Student: The target is the NUMOD4 motif from Enterobacteriaceae: MKFLPVVGWEGIYQVNECGDVISLPRVILRRDGTKQRFNGGPLKQFLNTNGYCVVRLSDASNGRREIARVHRLVQKHFYRILMVSPR

The starting binder is a nanobody of 119 residues: QVQLQESGGGLVQAGGSLRLSCAASGTTLSIYVMGWYRQAPGKQREWVAGISGDGTTQYADFVKGRFTISRDNAKNTVFLQMNSLKPEDTAVYYCNRPGPPFGPYGSPWGKGTQVTVSS

In silico complex, binder last:
């Protein structure tokens, strides 16, 4: 399945049409001059209190953090405005 | 691509127990939320229970106290222990990844496993 950048998290995370979310390998130079290496790999998914699947997204370069619903990450690339009603 | 195979169904008398299994290939289940669903003849498929990658569980109101979802990461398998079964639990049971309405776009359903509870 094709992976596309998570909208707003380009270069850090990708998502495919089945809802797999991955982090990309990258190296960040920390403010103290040390390197922080991220090997990448699939993100663990969690149930929130409302029963939605979520992932925890972060960008160590700027401290940005977000808990994102997986279906919304998929929807920005792979859903059309058409309604889908599988039975 | 993930493939899921449900098993462990059968015919059981009311009050009895069954243990359903969901074996996966093509992925490591421990990174996903997994769910059990059921569909009785003429009814819509309904969510039964879910388990997060960290082991947190949730249950539909109608099954709390009777069913237990669990996972064995070494076997890449999710289970549903069903106790105190009632005739209204008769259905085909499926496992899948949760999402609207039946999982993320492109997620396949397995064949399911039939559970039949006689009075």
């Amino acid at each position: 399945m094709k992976f596309l950048p998570v909208v707003g998290w380009e270069g850090i995370y990708q998502v495919n049409e089945c809802g797999d979310v991955i982090s990309l390998p990258r190296v960040i130079l920390r403010r103290d001059g040390t390197k922080q290496r991220f090997n990448g790999g699939p993100l663990k998914q969690f149930l929130n209190t409302n029963g939605y699947c979520v992932v925890r997204l972060s960008d160590a370069s700027n401290g940005r953090r977000e808990i994102a619903r997986v279906h919304r990450l998929v929807q920005k690339h792979f859903y059309r405005i058409l309604m889908v009603s599988p039975r | 691509q993930v493939q899921l195979q449900e098993s462990g169904g059968g015919l059981v008398q009311a009050g009895g127990s069954l243990r359903l299994s969901c074996a996966a290939s093509g992925t490591t289940l421990s990174i996903y939320v997994m769910g059990w669903y059921r569909q009785a003849p003429g009814k819509q498929r309904e969510w039964v229970a879910g388990i997060s990658g960290d082991g947190t569980t949730q249950y539909a109101d109608f099954v709390k106290g009777r069913f237990t979802i669990s996972r064995d990461n070494a076997k890449n398998t999710v289970f549903l222990q069903m106790n105190s079964l009632k005739p209204e639990d008769t259905a085909v049971y499926y496992c899948n990844r949760p999402g609207p309405p039946f999982g993320p776009y492109g997620s396949p359903w397995g064949k399911g496993t039939q559970v039949t509870v006689s009075s």

How does it sit on the target?

Tutor: It has no reliably predicted placement. All structures here, and all gains, losses and neutral effects, are computed estimates, not measurements. Each variant builds on the best design so far, the template. Numbering is sequential along each chain, with no antibody scheme.

Student: Binder V33, in CDR1, has no defined contacts, then. Does V33→Y weaken or strengthen the grip?

Tutor: Weakens it, by prediction, so valine stays. The variant has no settled placement either, and contacts cannot explain the loss.

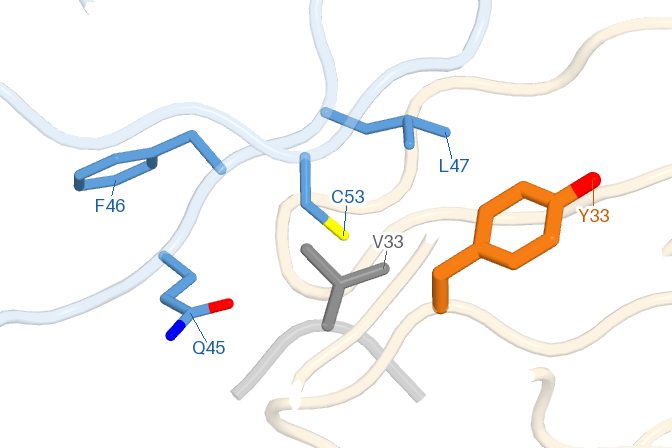
Binder V33→Y near target Q45, F46, L47 and C53, with the old side chain gray, the new one orange and target residues blue. These views use one predicted model apiece and draw its polar contacts as dashes; a bond that most other predictions lack is treated as absent in the text.

Student: Binder G50 in CDR2 and P98 in CDR3 also lack defined partners. Would G50→R/P98→I be a stronger or a weaker candidate?

Tutor: Neither; it is modelled as equivalent and is not kept. Adding a charge and a branched hydrophobic side chain leaves the placement unresolved.

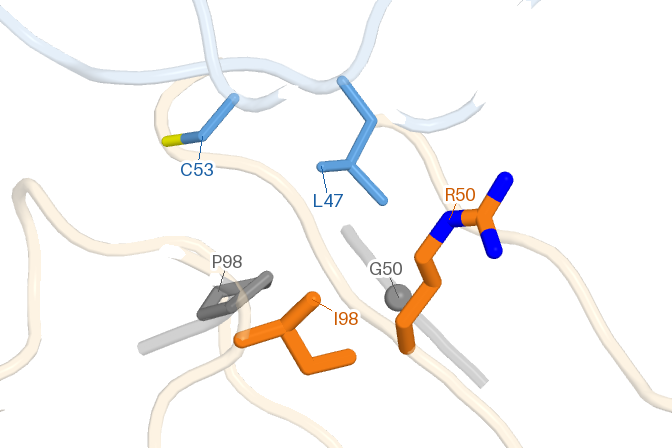
Binder G50→R/P98→I, with target L47 and C53.

Student: Would Q58→K, at a binder CDR2 position with no assignable contacts, tighten or loosen the grip?

Tutor: Tighten it, the prediction says, and this becomes the template. The nanobody now takes a definite position, with its K58 against target L47 and T49. Lysine's long hydrocarbon stem may suit that patch while its charged tip stays in water.

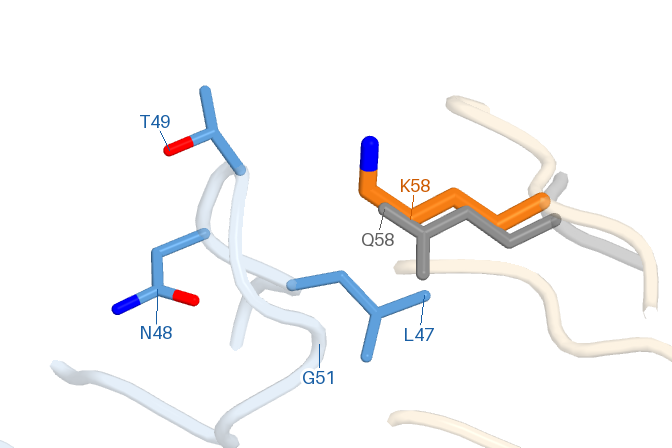
Binder Q58→K, with target L47, N48, T49 and G51.

Student: In this template, binder D54 in CDR2 rests against target F46. Does D54→A weaken or strengthen the grip?

Tutor: Weakens it greatly in the model, and the defined placement is lost. Alanine may be too short to meet the target's ring, or the aspartate may help shape CDR2, as it often does in turns.

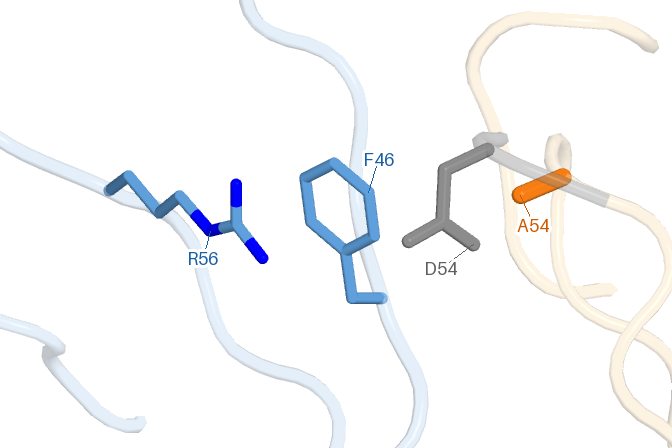
Binder D54→A, with target F46 and R56.

Student: Binder I31, in CDR1, lies against target P42 and shares a backbone hydrogen bond with target Q45. Would I31→E be a stronger or a weaker candidate?

Tutor: Weaker, by prediction, with no dependable docking. Glutamate could make the same backbone bond, so the likelier problem is a charge where a hydrophobic side chain meets the target's proline.

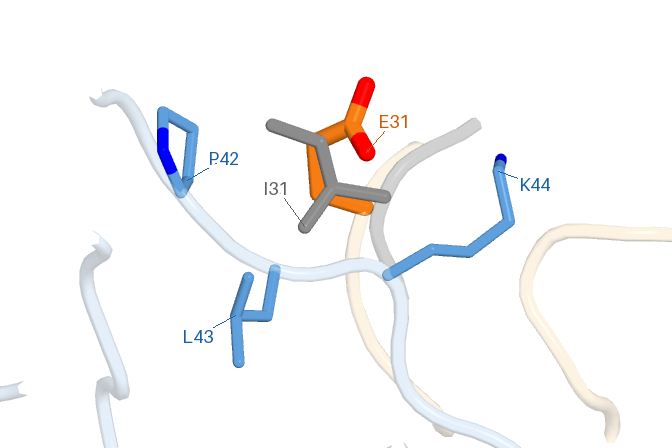
Binder I31→E, with target P42, L43 and K44.

Student: Binder S30 in CDR1 grazes target K44, and binder P104 in CDR3 nestles against target G19, V70 and H71. Would S30→T/P104→A tighten or loosen the grip?

Tutor: It is expected to loosen it, and the placement becomes uncertain. Losing proline's packing and stiffness is a plausible cause, but the two mutations cannot be separated here.

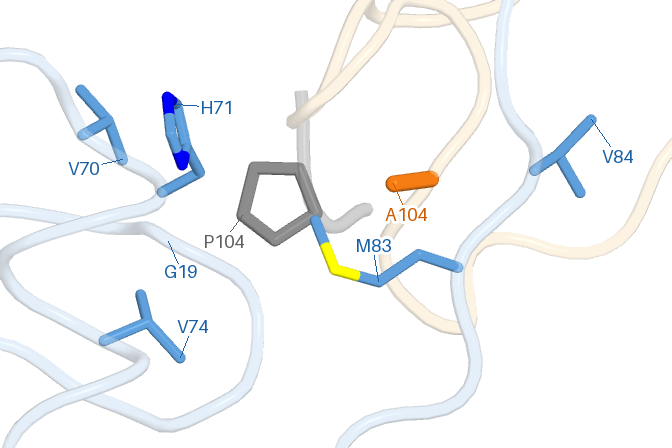
Binder P104→A, with target residues including G19, V70, H71 and V74.

Student: Binder P98 sits against target C53. Does P98→I alone weaken or strengthen the grip?

Tutor: Neither; the predicted grip is essentially unchanged, and proline stays. The isoleucine only brushes target L47 and C53. Binder I31 gains packing with target K44, and binder P100 with target H71. However, binder F102 loses its packing with target G51 and Y52 and its backbone bond to target C53. These changes seem to cancel.

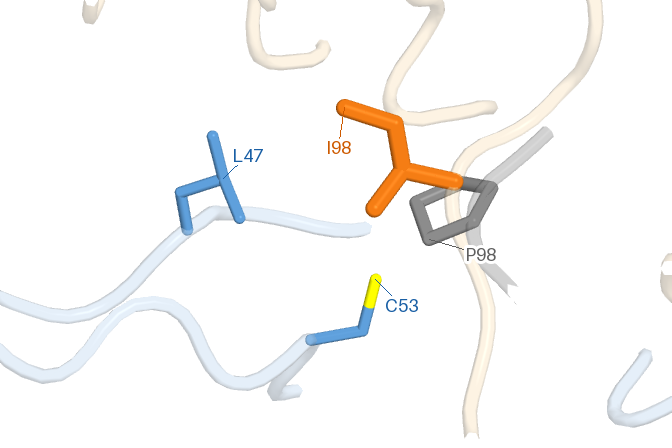
Binder P98→I, with target L47 and C53.

Student: Binder I31 meets target P42 and Q45, while binder P104 meets target G19, V70 and H71. Would I31→T/P104→I be a stronger or a weaker candidate?

Tutor: Weaker, as modelled, with no clear binding position. Threonine keeps isoleucine's branching but is smaller and more polar, and replacing proline frees the CDR3 backbone. Either could be responsible.

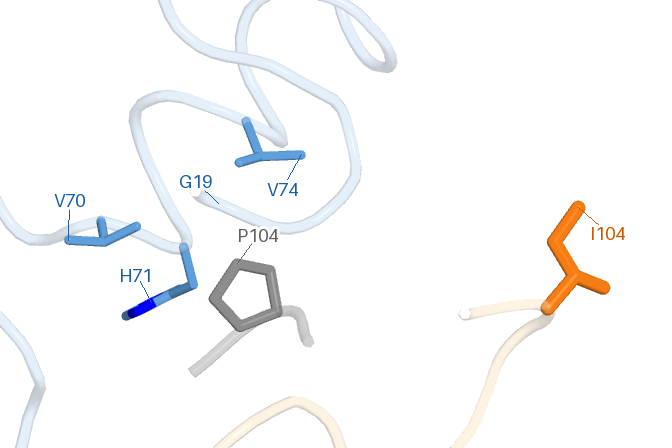
Binder P104→I, with the variant laid onto the earlier design's pose beside target G19, V70, H71 and V74.

Student: Binder Y32, in CDR1, hydrogen-bonds to target D20 and leans on target Q45. Would Y32→S tighten or loosen the grip?

Tutor: Loosen it, by prediction, leaving no trustworthy placement. Serine has a hydroxyl too, but probably cannot reach the target's aspartate, and it offers no ring for packing.

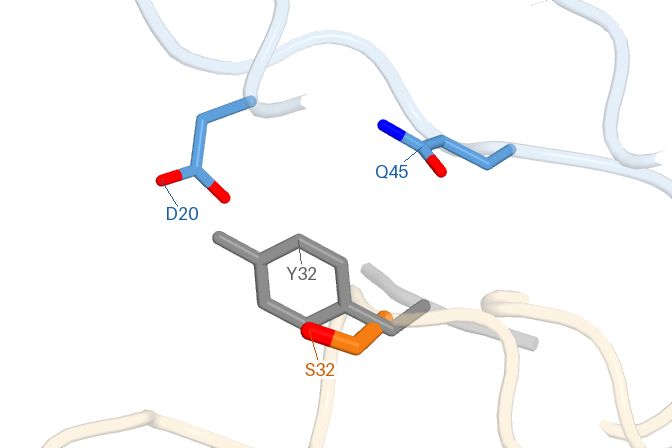
Binder Y32→S, with target D20 and Q45.

Student: Binder K58 contacts target L47 and T49, and binder Y105 in CDR3 skims target C18 and G19. Does K58→L/Y105→H weaken or strengthen the grip?

Tutor: Neither; the computed grip is about the same, and the template stands. The leucine keeps target L47 but not T49, and the histidine just reaches target C18. This suggests that binder position 58 contributes through packing more than charge.

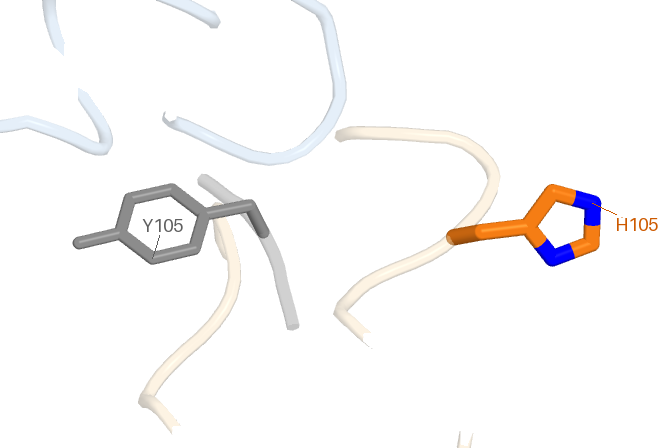
Binder Y105→H, with the old binder laid onto the new pose and no target residue close enough to draw.

Student: With binder I31 still against target P42 and bonded to target Q45, would I31→A be a stronger or a weaker candidate?

Tutor: Weaker, the model suggests, and the docking is again unresolved. Alanine adds no charge, so charge alone is unlikely to explain this position's sensitivity. Isoleucine's hydrophobic bulk seems to matter.

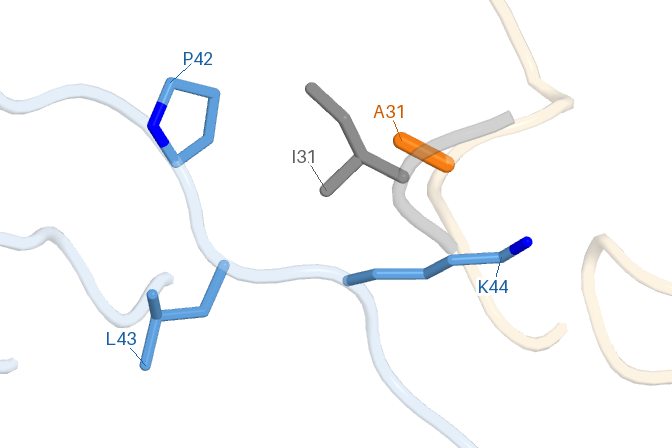
Binder I31→A, with target P42, L43 and K44.

Student: Binder G53 in CDR2 shares a backbone hydrogen bond with target Q45, while binder G99 in CDR3 has no lasting partner. Would G53→S/G99→L tighten or loosen the grip?

Tutor: Tighten it, by prediction, and both mutations enter the template. Binder S53 keeps the bond and adds another to the backbone of target Q45, while binder L99 settles against target C18. Elsewhere, binder I31 gains target K44, binder S52 gains target L47, and binder K58 trades target L47 for G51. Binder F102 loses target Y52 and its backbone bond to target C53. The new hydroxyl, the leucine's packing or reduced loop flexibility could each help.

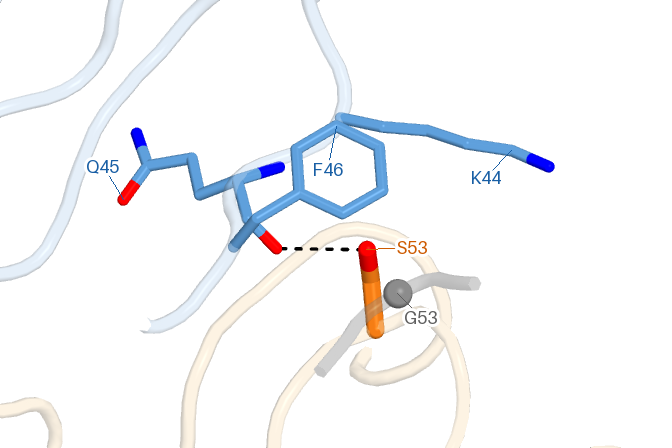
Binder G53→S, with target K44, Q45 and F46.

Student: Binder P101, in CDR3, makes only glancing contact with target V84. Does P101→W weaken or strengthen the grip?

Tutor: Neither, in the model, so proline stays. The binder shifts, and the tryptophan merely grazes target H71. A large ring probably adds little without somewhere to bury it.

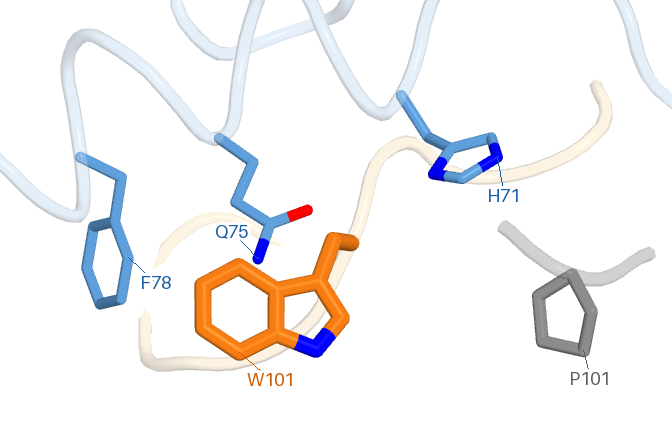
Binder P101→W, with the old binder laid onto the new pose near target H71, Q75 and F78.

Student: Binder V33 sits among target Q45, F46, L47 and C53. Binder R97, in CDR3, forms a salt bridge with target D20 and hydrogen-bonds to the backbone of target C18 and G19. Would V33→R/R97→V be a stronger or a weaker candidate?

Tutor: Far weaker, by prediction, with no credible placement. The swap puts a long, charged side chain into a largely hydrophobic patch and removes the arginine that pairs with target D20. Both look costly, though their shares are unknown.

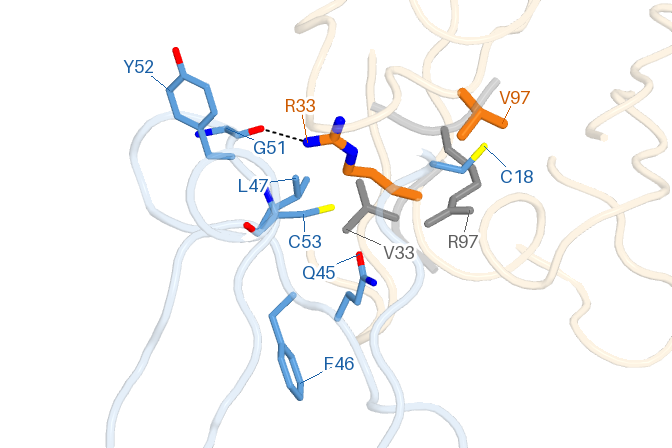
Binder V33→R/R97→V, with target residues including C18, Q45, F46, L47 and C53.

Student: Binder I31 now touches target P42 and K44 and bonds to target Q45, while binder P101 skims target V84. Would I31→W/P101→V tighten or loosen the grip?

Tutor: Loosen it sharply, as computed. The binder shifts, with its W31 covering target P42, L43 and K44 and keeping the backbone bond, while its V101 finds no steady partner. Binder S53 gains target K44, binder K58 trades target G51 for L47, and binder S52 loses target L47. These contacts do not explain so large a loss.

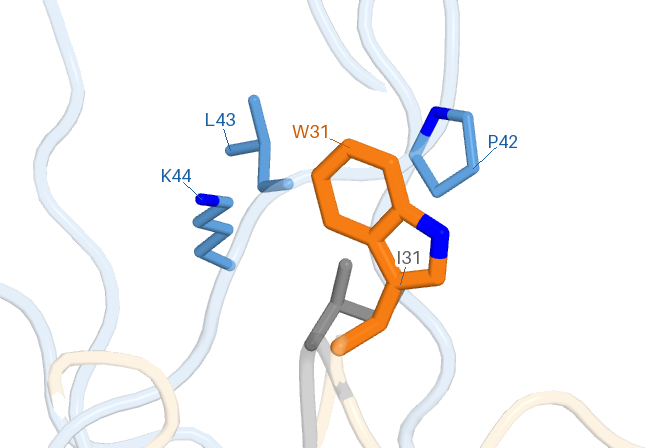
Binder I31→W, with target P42, L43 and K44.

Student: In the current template, binder Y105 rests on target L82. Does Y105→S weaken or strengthen the grip?

Tutor: Neither; the predicted grip hardly moves, and tyrosine stays. The serine lightly touches target E17 and C18, and binder K58 regains target L47. The ring appears dispensable.

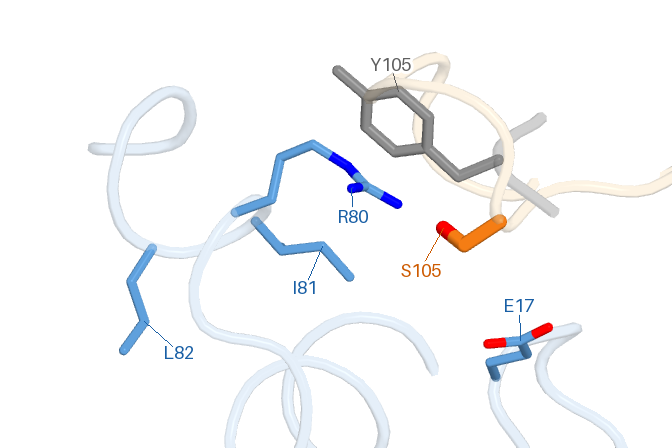
Binder Y105→S, with target E17, R80, I81 and L82.

Student: In CDR3, binder P100 lies against target H71, and binder G106 brushes target C18. Would P100→T/G106→A be a stronger or a weaker candidate?

Tutor: Stronger, by prediction, and it becomes the template. The binder shifts, bringing its T100 against target Y52 and H71 and its A106 against target C18. Binder L99 gains a backbone hydrogen bond with target C53 and packing with target H71, while binder K58 regains target L47. Removing proline may let the loop reseat while alanine fills a small gap, but neither mutation is tested alone.

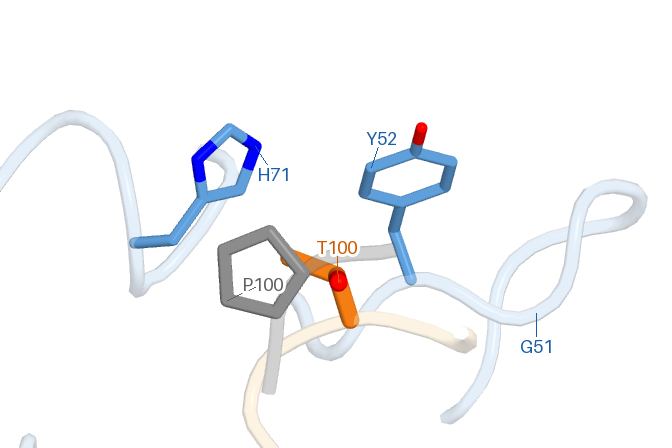
Binder P100→T, with the old binder laid onto the new pose near target G51, Y52 and H71.

Student: Binder S52, in CDR2, presses against target L47 and hydrogen-bonds to its backbone. Would S52→G tighten or loosen the grip?

Tutor: Tighten it, in the model, so the mutation is kept. Glycine gives up that bond and only skims target Q45 and L47, while binder L99 gains packing with target V74. Perhaps removing the side chain lets the binder settle better elsewhere; the local contacts alone do not explain the gain.

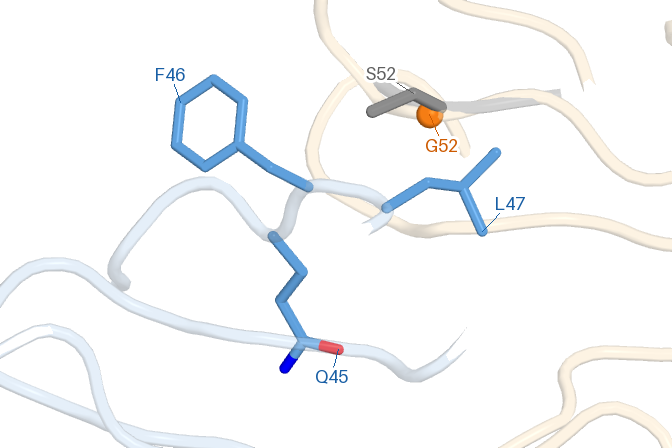
Binder S52→G, with target Q45, F46 and L47.

Student: Which design is best overall?

Tutor: The one carrying S52→G/G53→S/Q58→K/G99→L/P100→T/G106→A. It is predicted to be a far better candidate than the start, with a confidently modelled interface: QVQLQESGGGLVQAGGSLRLSCAASGTTLSIYVMGWYRQAPGKQREWVAGIGSDGTTKYADFVKGRFTISRDNAKNTVFLQMNSLKPEDTAVYYCNRPLTPFGPYASPWGKGTQVTVSS

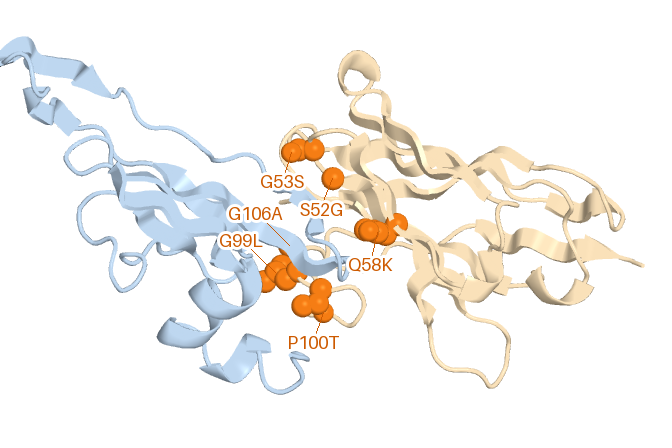
The whole final complex, with the target pale blue, the binder pale orange and side chains that differ from the start as orange spheres.

Student: What does this target want from a binder?

Tutor: The predictions favor medium-sized hydrophobic side chains and backbone hydrogen bonds along the target stretch from P42 to L47. Binder I31 and V33 supply packing there, and binder I31 and S53 bond to the backbone of target Q45. Nearby, they favor glycine at binder 52, aspartate at binder 54 against target F46, and a hydrocarbon stretch at binder 58 against target L47.

Target D20 is best served by long polar partners, binder Y32 and R97. In CDR3, the favored design sets its hydrophobic L99 against target V70, H71 and V74, with a backbone bond to target C53. Its T100 meets target Y52 and H71, and its small A106 meets target C18.

The predictions argue against shortening binder I31, Y32 or D54, or putting glutamate at binder 31. Variants that enlarge binder V33 or replace binder R97 or P104 also fare worse, though mostly alongside other mutations. Binder positions 98, 101 and 105 each tolerate a substitution without predicted gain.